Biochemist: Which surface does this minibinder cover? The target is bacterial ribosomal RNA large subunit methyltransferase H: MLKANRLSIYAIGKIKKKWIREGINQYKKRMPDLIINESKSFNIDNIRVNNIIICLTEEGKSFSSTELTSLLLNFKNKKINFLIGDADGIPSDIKDKSHLLLSLSPLTFPHELARLILVEQIYRVISISNGSPYHRA

The starting binder is: GEEEELEELEEALLDEGGEGVPDEASREIARLVSGDLFSPKMKLRILRAFVEHAREKEDPEQRRAILSAARRVAAEVRRLRQ

Modelled complex:
């Protein structure tokens, strides 16, 4: 089963749009153990030991929510860290050190919206892994 | 309210013009809003973000692709309100 305490998001920059911060916070309340770290740059050395690093980039592989759930479960008990950049994306040297390049969609999302969508996808894969229904709003 | 906002955004998409919808990419974005993962209010904000994102693009090819996705999202939000 996927637990929120195994999952972290490392994001470049703060969300400026208030409504996006509010949307992220709604999901964060449902996953209080999910760590979301905002910084000016990635410090990959602090997160790499015995951890899985997944970079969100348009060149990555796309998965359905069920496929992504299965993939994440295959990492056993390792901590899984999602890296998401700002509008300039993720530096190539960081991508080269990652275990997986993930694309949320073939289309380019506005960068702040992509973070909201990532948080939602994490909630969705946790719900799938637990067999919990995802309630309609 | 939400109907008025949706009508505003639908009108904005008509004013942008253009034709041709990249079917597969646009459909994937519409799938993100088609379920109950986002509230109706959040779906409208996502739609507005795409419209605004398209207007910021100077490259016509990029703008057209984003508008195609926005139109698909708008159609799906309209369908869900029926």
């Amino acid at each position: 089963m996927l637990k929120a305490n195994r999952l972290s998001i490392y994001a470049i920059g703060k969300i400026k749009k208030k409504w996006i911060r509010e949307g992220i916070n709604q999901y964060k309340k449902r996953m209080p153990d999910l760590i979301i770290n905002e910084s000016k740059s990635f410090n990959i050395d602090n997160i790499r030991v015995n951890n899985i690093i997944i970079c969100l980039t348009e060149e990555g592989k796309s998965f359905s929510s069920t496929e992504l759930t299965s993939l994440l479960l295959n990492f056993k008990n390792k901590k899984i860290n999602f890296l998401i950049g700002d509008a300039d994306g993720i530096p190539s040297d960081i991508k080269d050190k990652s275990h997986l390049l993930l694309s949320l969609s073939p289309l380019t999302f506005p960068h702040e919206l992509a973070r909201l969508i990532l948080v939602e996808q994490i909630y969705r894969v946790i719900s799938i892994s637990n067999g919990s229904p995802y309630h309609r709003a | 309210g939400e109907e008025e906002e949706l009508e505003e955004l639908e009108e904005a998409l008509l004013d942008e013009g253009g034709e041709g919808v990249p079917d597969e990419a646009s459909r994937e974005i519409a799938r993100l809003v088609s379920g109950d993962l986002f509230s109706p209010k959040m779906k409208l904000r996502i739609l507005r973000a795409f419209v605004e994102h398209a207007r910021e693009k100077e490259d016509p090819e990029q703008r057209r692709a984003i508008l195609s996705a926005a139109r698909r999202v708008a159609a799906e939000v309209r369908r869900l309100r029926q």

Structural biologist: Its second and third helices and their connecting loop cover a largely hydrophobic face, including target Trp19, Tyr27, Leu113, Ile117 and the loop from Leu107 to Pro110. All structures and binding effects here are computed, with no experimental test.

Biochemist: What does changing binder Asp36 to Ser do to affinity?

Structural biologist: It raises predicted affinity greatly, making this the baseline. The loop aspartate has no steady contact, while serine grazes target Tyr27, Glu120, Arg124 and Tyr134. Binder Leu32 and Leu37 gain backbone hydrogen bonds to target Arg124 and Gln26, respectively. Removing a negative charge near Glu120 may let the loop settle.

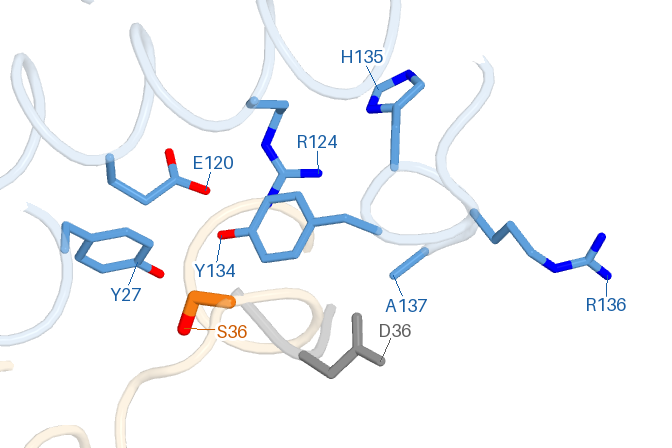
Binder Asp36 to Ser near Tyr27, Glu120, Arg124 and Tyr134, with the old side chain gray, the new one orange and target residues blue. Here and below, any dashes link polar atoms that lie close in one sampled model; some don't hold up in repeat predictions, and the text doesn't count them.

Biochemist: Any binding benefit from Leu32 to Phe, Leu37 to Ile and Lys57 to Asp?

Structural biologist: None. The set is a predicted liability. Position 32 loses its packing against target Gln121 and its backbone bond to Arg124. Ile37 keeps much of leucine's packing, but Asp57 drops lysine's hydrogen bond to target Thr108. Gains elsewhere apparently don't compensate.

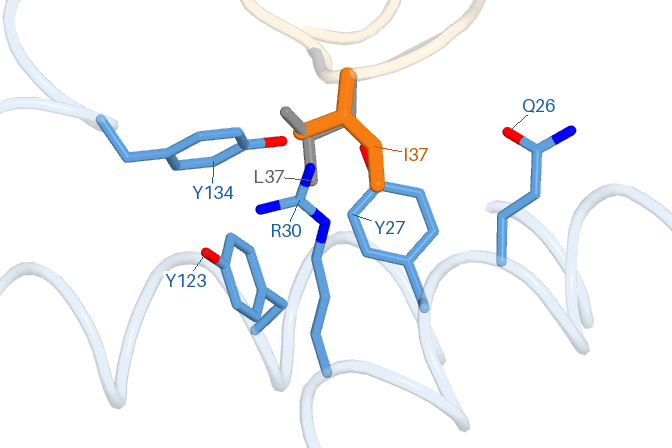
Binder Leu37 to Ile, with target Gln26, Tyr27, Arg30 and Tyr134.

Biochemist: What is the impact of Phe50 to Met on binding strength?

Structural biologist: Predicted strength is essentially unaffected, so the baseline stays. In the third helix, the phenylalanine rests against target Phe109, whereas methionine finds no steady partner. Binder Ile46 picks up target Leu113, perhaps offsetting that loss.

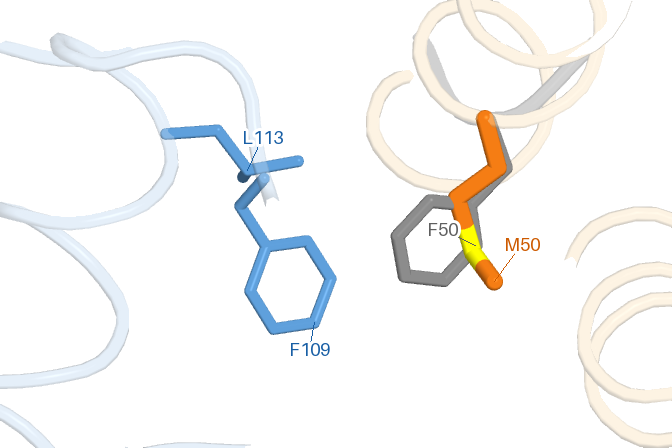
Binder Phe50 to Met, with target Phe109 and Leu113.

Biochemist: Is the variant with Ser26 to Ala, Leu32 to Phe and Arg45 to Val worse than the baseline?

Structural biologist: Yes, it is predicted to be much worse. Ala26 gives up only a glancing contact, and Val45 still meets target Trp19. Phe32 again loses target Gln121 and Arg124, while binder His53 and Lys57 lose their hydrogen bonds to target Thr108. No single change can be blamed.

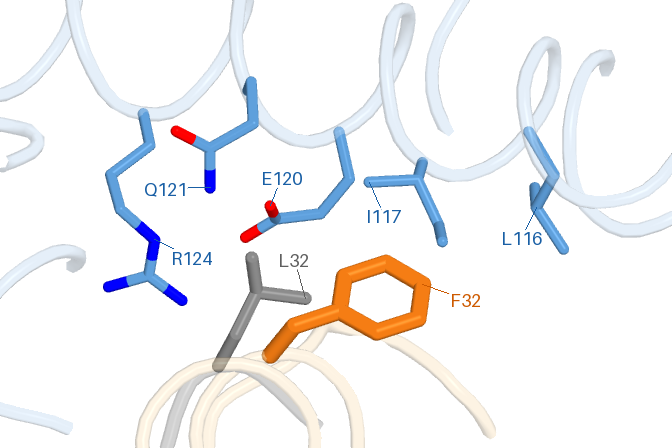
Binder Leu32 to Phe, with target Ile117, Glu120, Gln121 and Arg124.

Biochemist: If the baseline acquires Arg31 to Asn, which way does binding move?

Structural biologist: Probably nowhere; the prediction stays flat, and the change isn't kept. Neither residue at this second-helix position makes steady contact with the target in this pose.

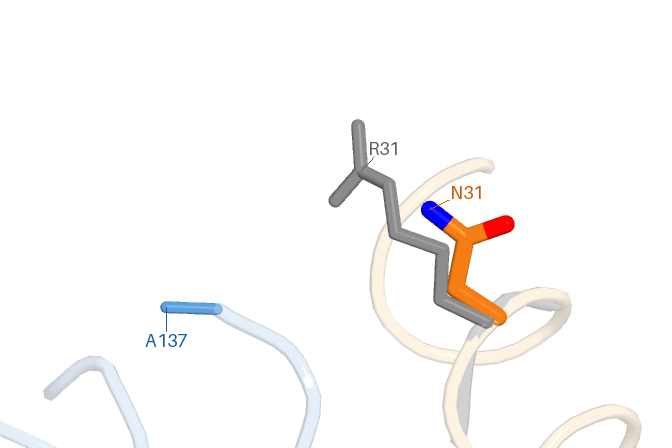
Binder Arg31 to Asn, with target Ala137.

Biochemist: Would Ala25 to Trp, Leu32 to Tyr and Leu37 to Pro make the binder better?

Structural biologist: Probably not; it looks far worse, and the model cannot place the binder reliably. In the baseline, Ala25 sits against target Pro106, Leu32 against Ile117, and Leu37 hydrogen-bonds through its backbone to Gln26 and Tyr27. Large rings could crowd the first two sites, and proline has no backbone NH to donate, but that is conjecture without a dependable structure.

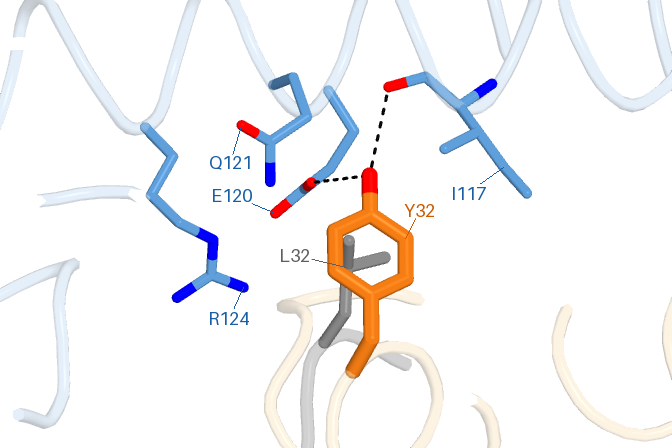
Binder Leu32 to Tyr, with target Ile117, Glu120, Gln121 and Arg124.

Biochemist: What do Leu37 to Pro, Arg45 to Asn and His53 to Glu do to affinity?

Structural biologist: They lower it sharply in the prediction. Pro37 loses leucine's backbone bonds and its contact with target Tyr134, though Asn45 retains Trp19. His53, in the third helix, packs along target Thr108, Phe109 and Pro110 and hydrogen-bonds to the threonine's side chain and backbone. Glutamate keeps only Pro110, so two separate patches suffer.

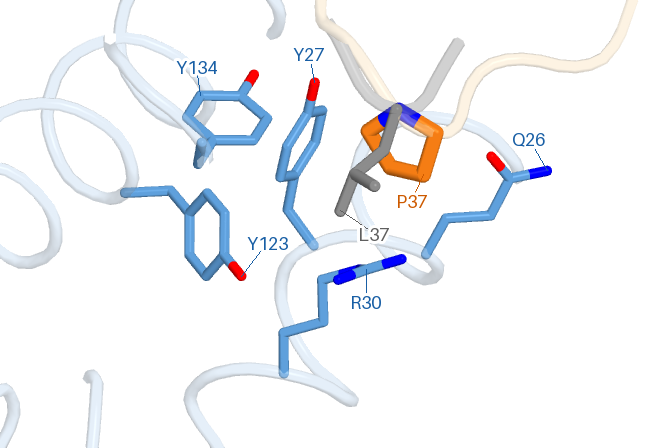
Binder Leu37 to Pro, with target Gln26, Tyr27, Arg30 and Tyr134.

Biochemist: Any benefit from Ser36 back to Asp, with Arg45 to Lys and His53 to Asp?

Structural biologist: None; the computed penalty is large. Lys45 still lies against target Trp19, but Asp53 keeps only Pro110. Asp36 loses serine's light contacts, and binder Leu32 loses its backbone bond to target Arg124, undoing an earlier gain. Binder Arg31 bonds to Arg124 instead, bringing like charges together.

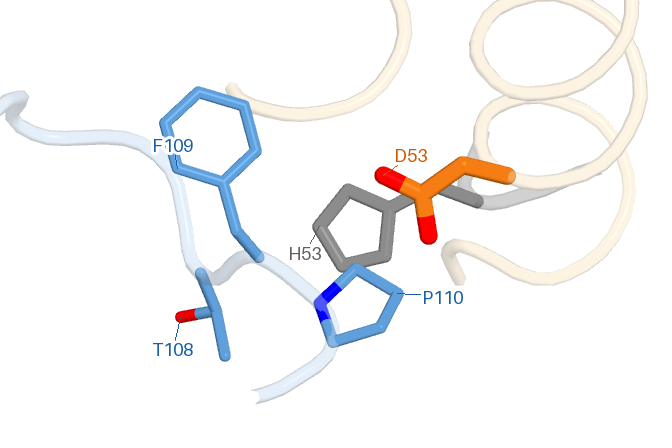
Binder His53 to Asp, with target Thr108, Phe109 and Pro110.

Biochemist: How do Ala25 to Val, Ser26 to Val and His53 to Val affect binding strength?

Structural biologist: Predicted strength decreases steeply. Val25 adds contact with target Leu107, Val26 has no steady partner, and Val53 retains just Pro110. Histidine's ring offers both flat packing and hydrogen bonding, which neither the acids nor valine reproduce here. That suggests it matters, although it never changes alone.

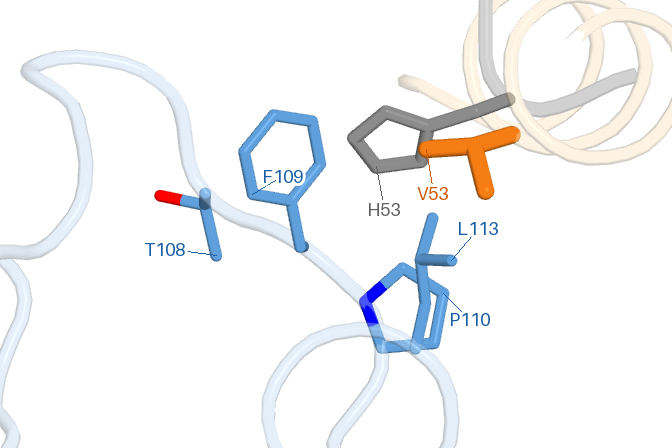
Binder His53 to Val, with target Thr108, Phe109 and Pro110.

Biochemist: Is the variant with Arg31 to Asn, Phe38 to Thr and Phe50 to Met worse than the baseline?

Structural biologist: No, it is predicted to be far better and becomes the baseline. The loop's Phe38 lies against target Tyr27, Leu116 and Glu120; the smaller threonine hydrogen-bonds to Tyr27 instead, and the binder shifts. Asn31 takes over from Leu32 in bonding to target Arg124, Met50 meets Phe109, and the Ala25 backbone bonds to target Ser105. The changes at 31 and 50 are each neutral alone, which points toward Thr38, but the three may work together.

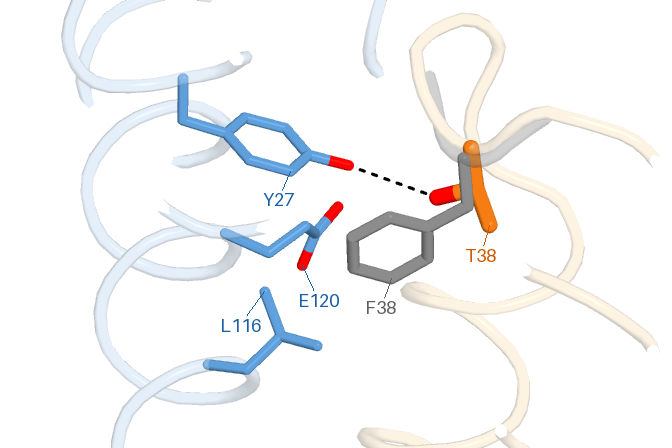
Binder Phe38 to Thr, with target Tyr27, Leu116 and Glu120.

Biochemist: If that baseline takes on Ser26 to Tyr, Arg27 to Gln and Met50 to Trp, where does binding go?

Structural biologist: Upward, the prediction says, and all three carry forward. Methionine touches only target Phe109, while tryptophan spans Leu107 and Phe109 and hydrogen-bonds to the Thr108 backbone. Binder Tyr26 merely brushes the target, and Gln27 gives up arginine's contacts with target Phe63 and Ser64. The broad indole with its NH donor is a plausible contributor, though not isolated.

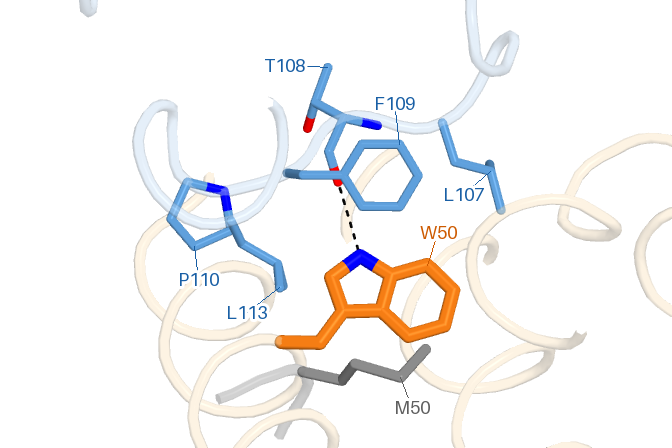
Binder Met50 to Trp, with target Leu107, Thr108 and Phe109.

Biochemist: Would Asn31 to Arg, Met42 to Phe and Trp50 to Phe improve it?

Structural biologist: Probably not; it looks much worse, with no trustworthy bound arrangement. Arg31 could repel target Arg124, Phe42 might fit Trp19 less well than flexible methionine, and Phe50 lacks the indole NH. These are guesses, especially since earlier baselines accommodate both Arg31 and Phe50.

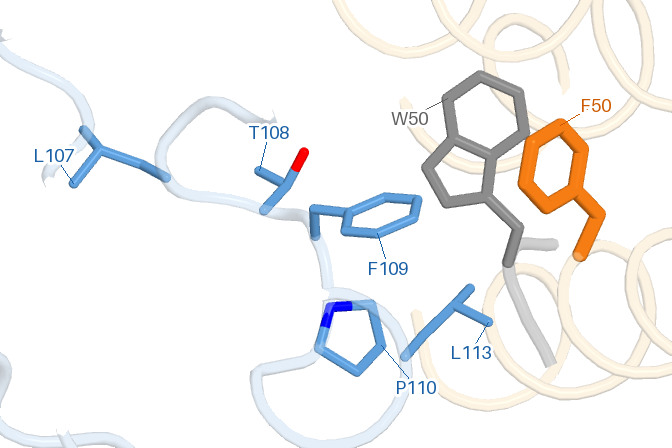
Binder Trp50 to Phe, with target Leu107, Thr108 and Phe109.

Biochemist: What do Glu28 to Asp, Asn31 to Asp and Lys57 to Glu do to affinity?

Structural biologist: Nothing meaningful; predicted affinity holds steady, and the baseline stands. Asp31 adds a salt bridge to target Arg124 and Glu57 a hydrogen bond to Thr108, while the shorter Asp28 keeps Gln121 but loses Leu104. The new polar contacts may barely repay the cost of shedding water.

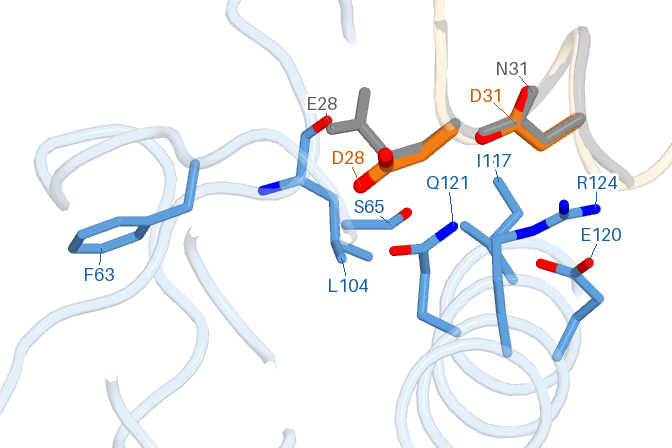
Binder Asn31 to Asp and Glu28 to Asp, with target Leu104, Gln121 and Arg124.

Biochemist: Any benefit from Leu37 to Tyr, Lys57 to His and Ala69 to Met?

Structural biologist: No, they are a liability in the model. Tyr37 keeps leucine's partners and adds a backbone bond to target Tyr27, His57 bonds to Thr108, and Met69 reaches Leu107. Meanwhile, binder Val21, Ile29 and Leu32 lose target Leu107, Ile117 and Tyr27, respectively. The local gains may come at the expense of the wider fit.

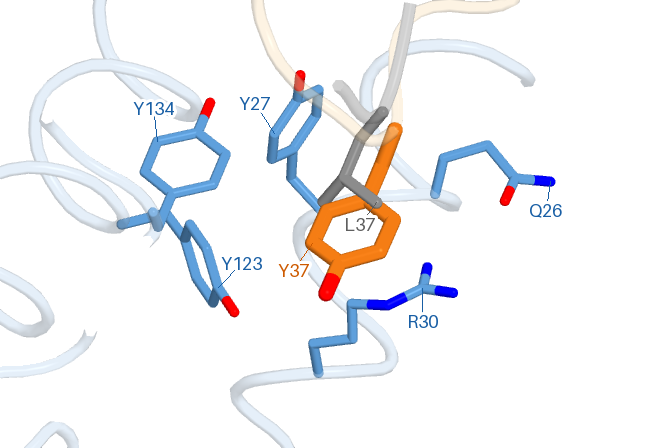
Binder Leu37 to Tyr, with target Tyr27, Arg30, Tyr123 and Tyr134.

Biochemist: What impact does Ile29 to Leu have?

Structural biologist: Computed binding strength is about the same, so isoleucine stays. From the second helix, both isomers pack against target Phe109 and Ile117, which suggests that either shape fills this hydrophobic spot.

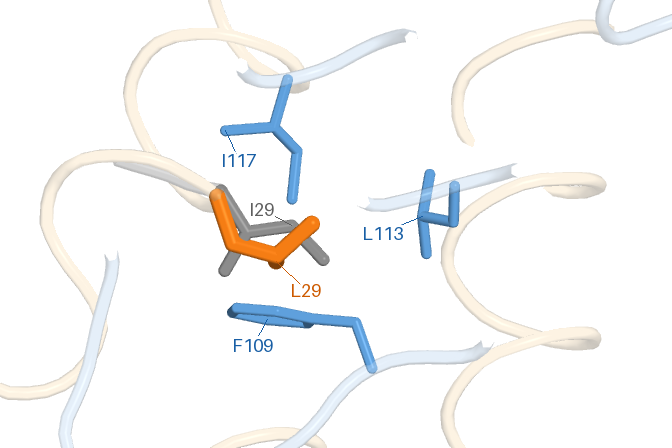
Binder Ile29 to Leu, with target Phe109, Leu113 and Ile117.

Biochemist: Is the variant with Glu4 to Asp, Ala25 to Ile and Thr38 to Phe worse than the baseline?

Structural biologist: Yes, far worse by prediction. Position 4 has no steady target contact either way. Ile25 trades alanine's contacts with target Ser105 and Pro106 for Leu107, and Phe38 regains its old packing but loses the Tyr27 hydrogen bond. The binder shifts, pulling Glu28 off target Leu104 and Gln121. Bulk at 25, 38 or both may prevent the favored seating.

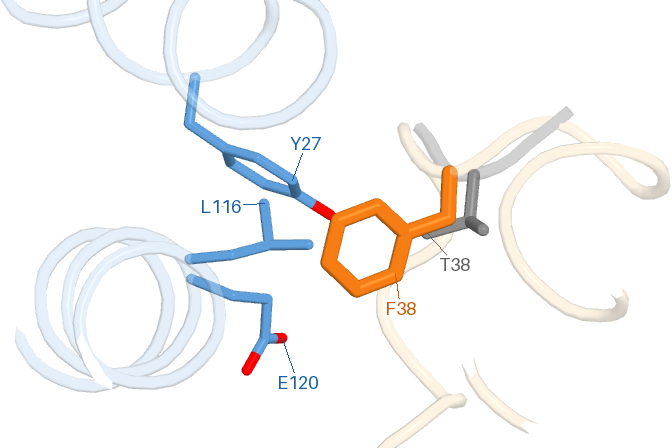
Binder Thr38 to Phe, with target Tyr27, Leu116 and Glu120.

Biochemist: And with Ile29 to Val, Asn31 to His and Leu32 to Phe, which way does binding move?

Structural biologist: Most likely a long way down. The shorter Val29 loses target Ile117, His31 keeps the backbone bond to Arg124 but not the packing, and Phe32 loses Tyr27. Every variant with an aromatic at 32 fares worse, hinting that leucine fits better, though other changes always accompany it.

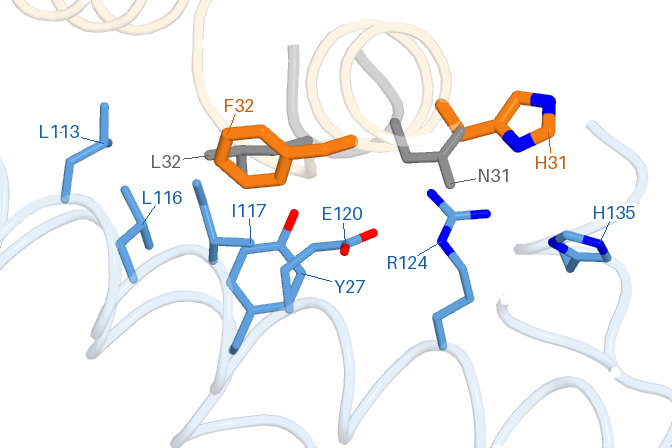
Binder Leu32 to Phe and Asn31 to His, with target Tyr27, Ile117, Glu120 and Arg124.

Biochemist: Which design is best overall?

Structural biologist: The one carrying Tyr26, Gln27, Asn31, Ser36, Thr38 and Trp50. It has a confidently modeled interface and is predicted to bind far better than the start: GEEEELEELEEALLDEGGEGVPDEAYQEIANLVSGSLTSPKMKLRILRAWVEHAREKEDPEQRRAILSAARRVAAEVRRLRQ

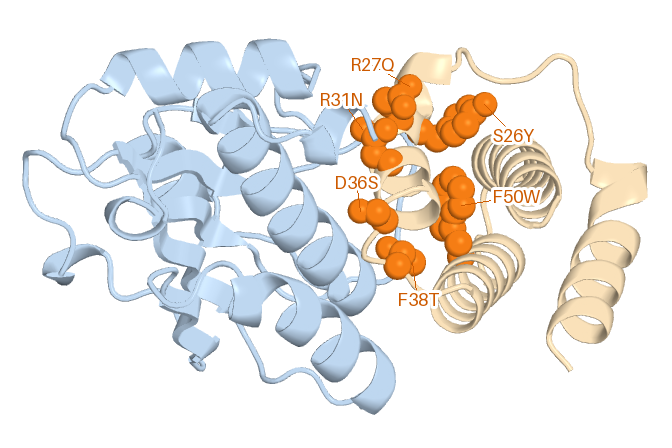
The final complex, with the target pale blue, the binder pale orange and side chains that differ from the start as orange spheres.

Biochemist: So what does this target want from a binder?

Structural biologist: Against the target's Leu107 to Pro110 loop, the predictions favor rings that both pack and hydrogen-bond, as binder Trp50 and His53 do. Along the second helix, they favor a small Ala25, isoleucine or leucine at 29, and Leu32 over target Leu116 and Ile117. Asparagine or aspartate at 31 suits target Arg124. In the binder's loop, small, uncharged Ser36 and Thr38 flank Leu37, which lies against target Tyr27 and Tyr134, while binder Met42, Arg45, Ile46 and Ala49 cover target Trp19.

The clearest thing to avoid is aspartate at 36. Extra bulk at 25, aromatics at 32, proline at 37, a return to phenylalanine at 38 and replacement of His53 also look unfavorable, though that evidence comes from combined changes.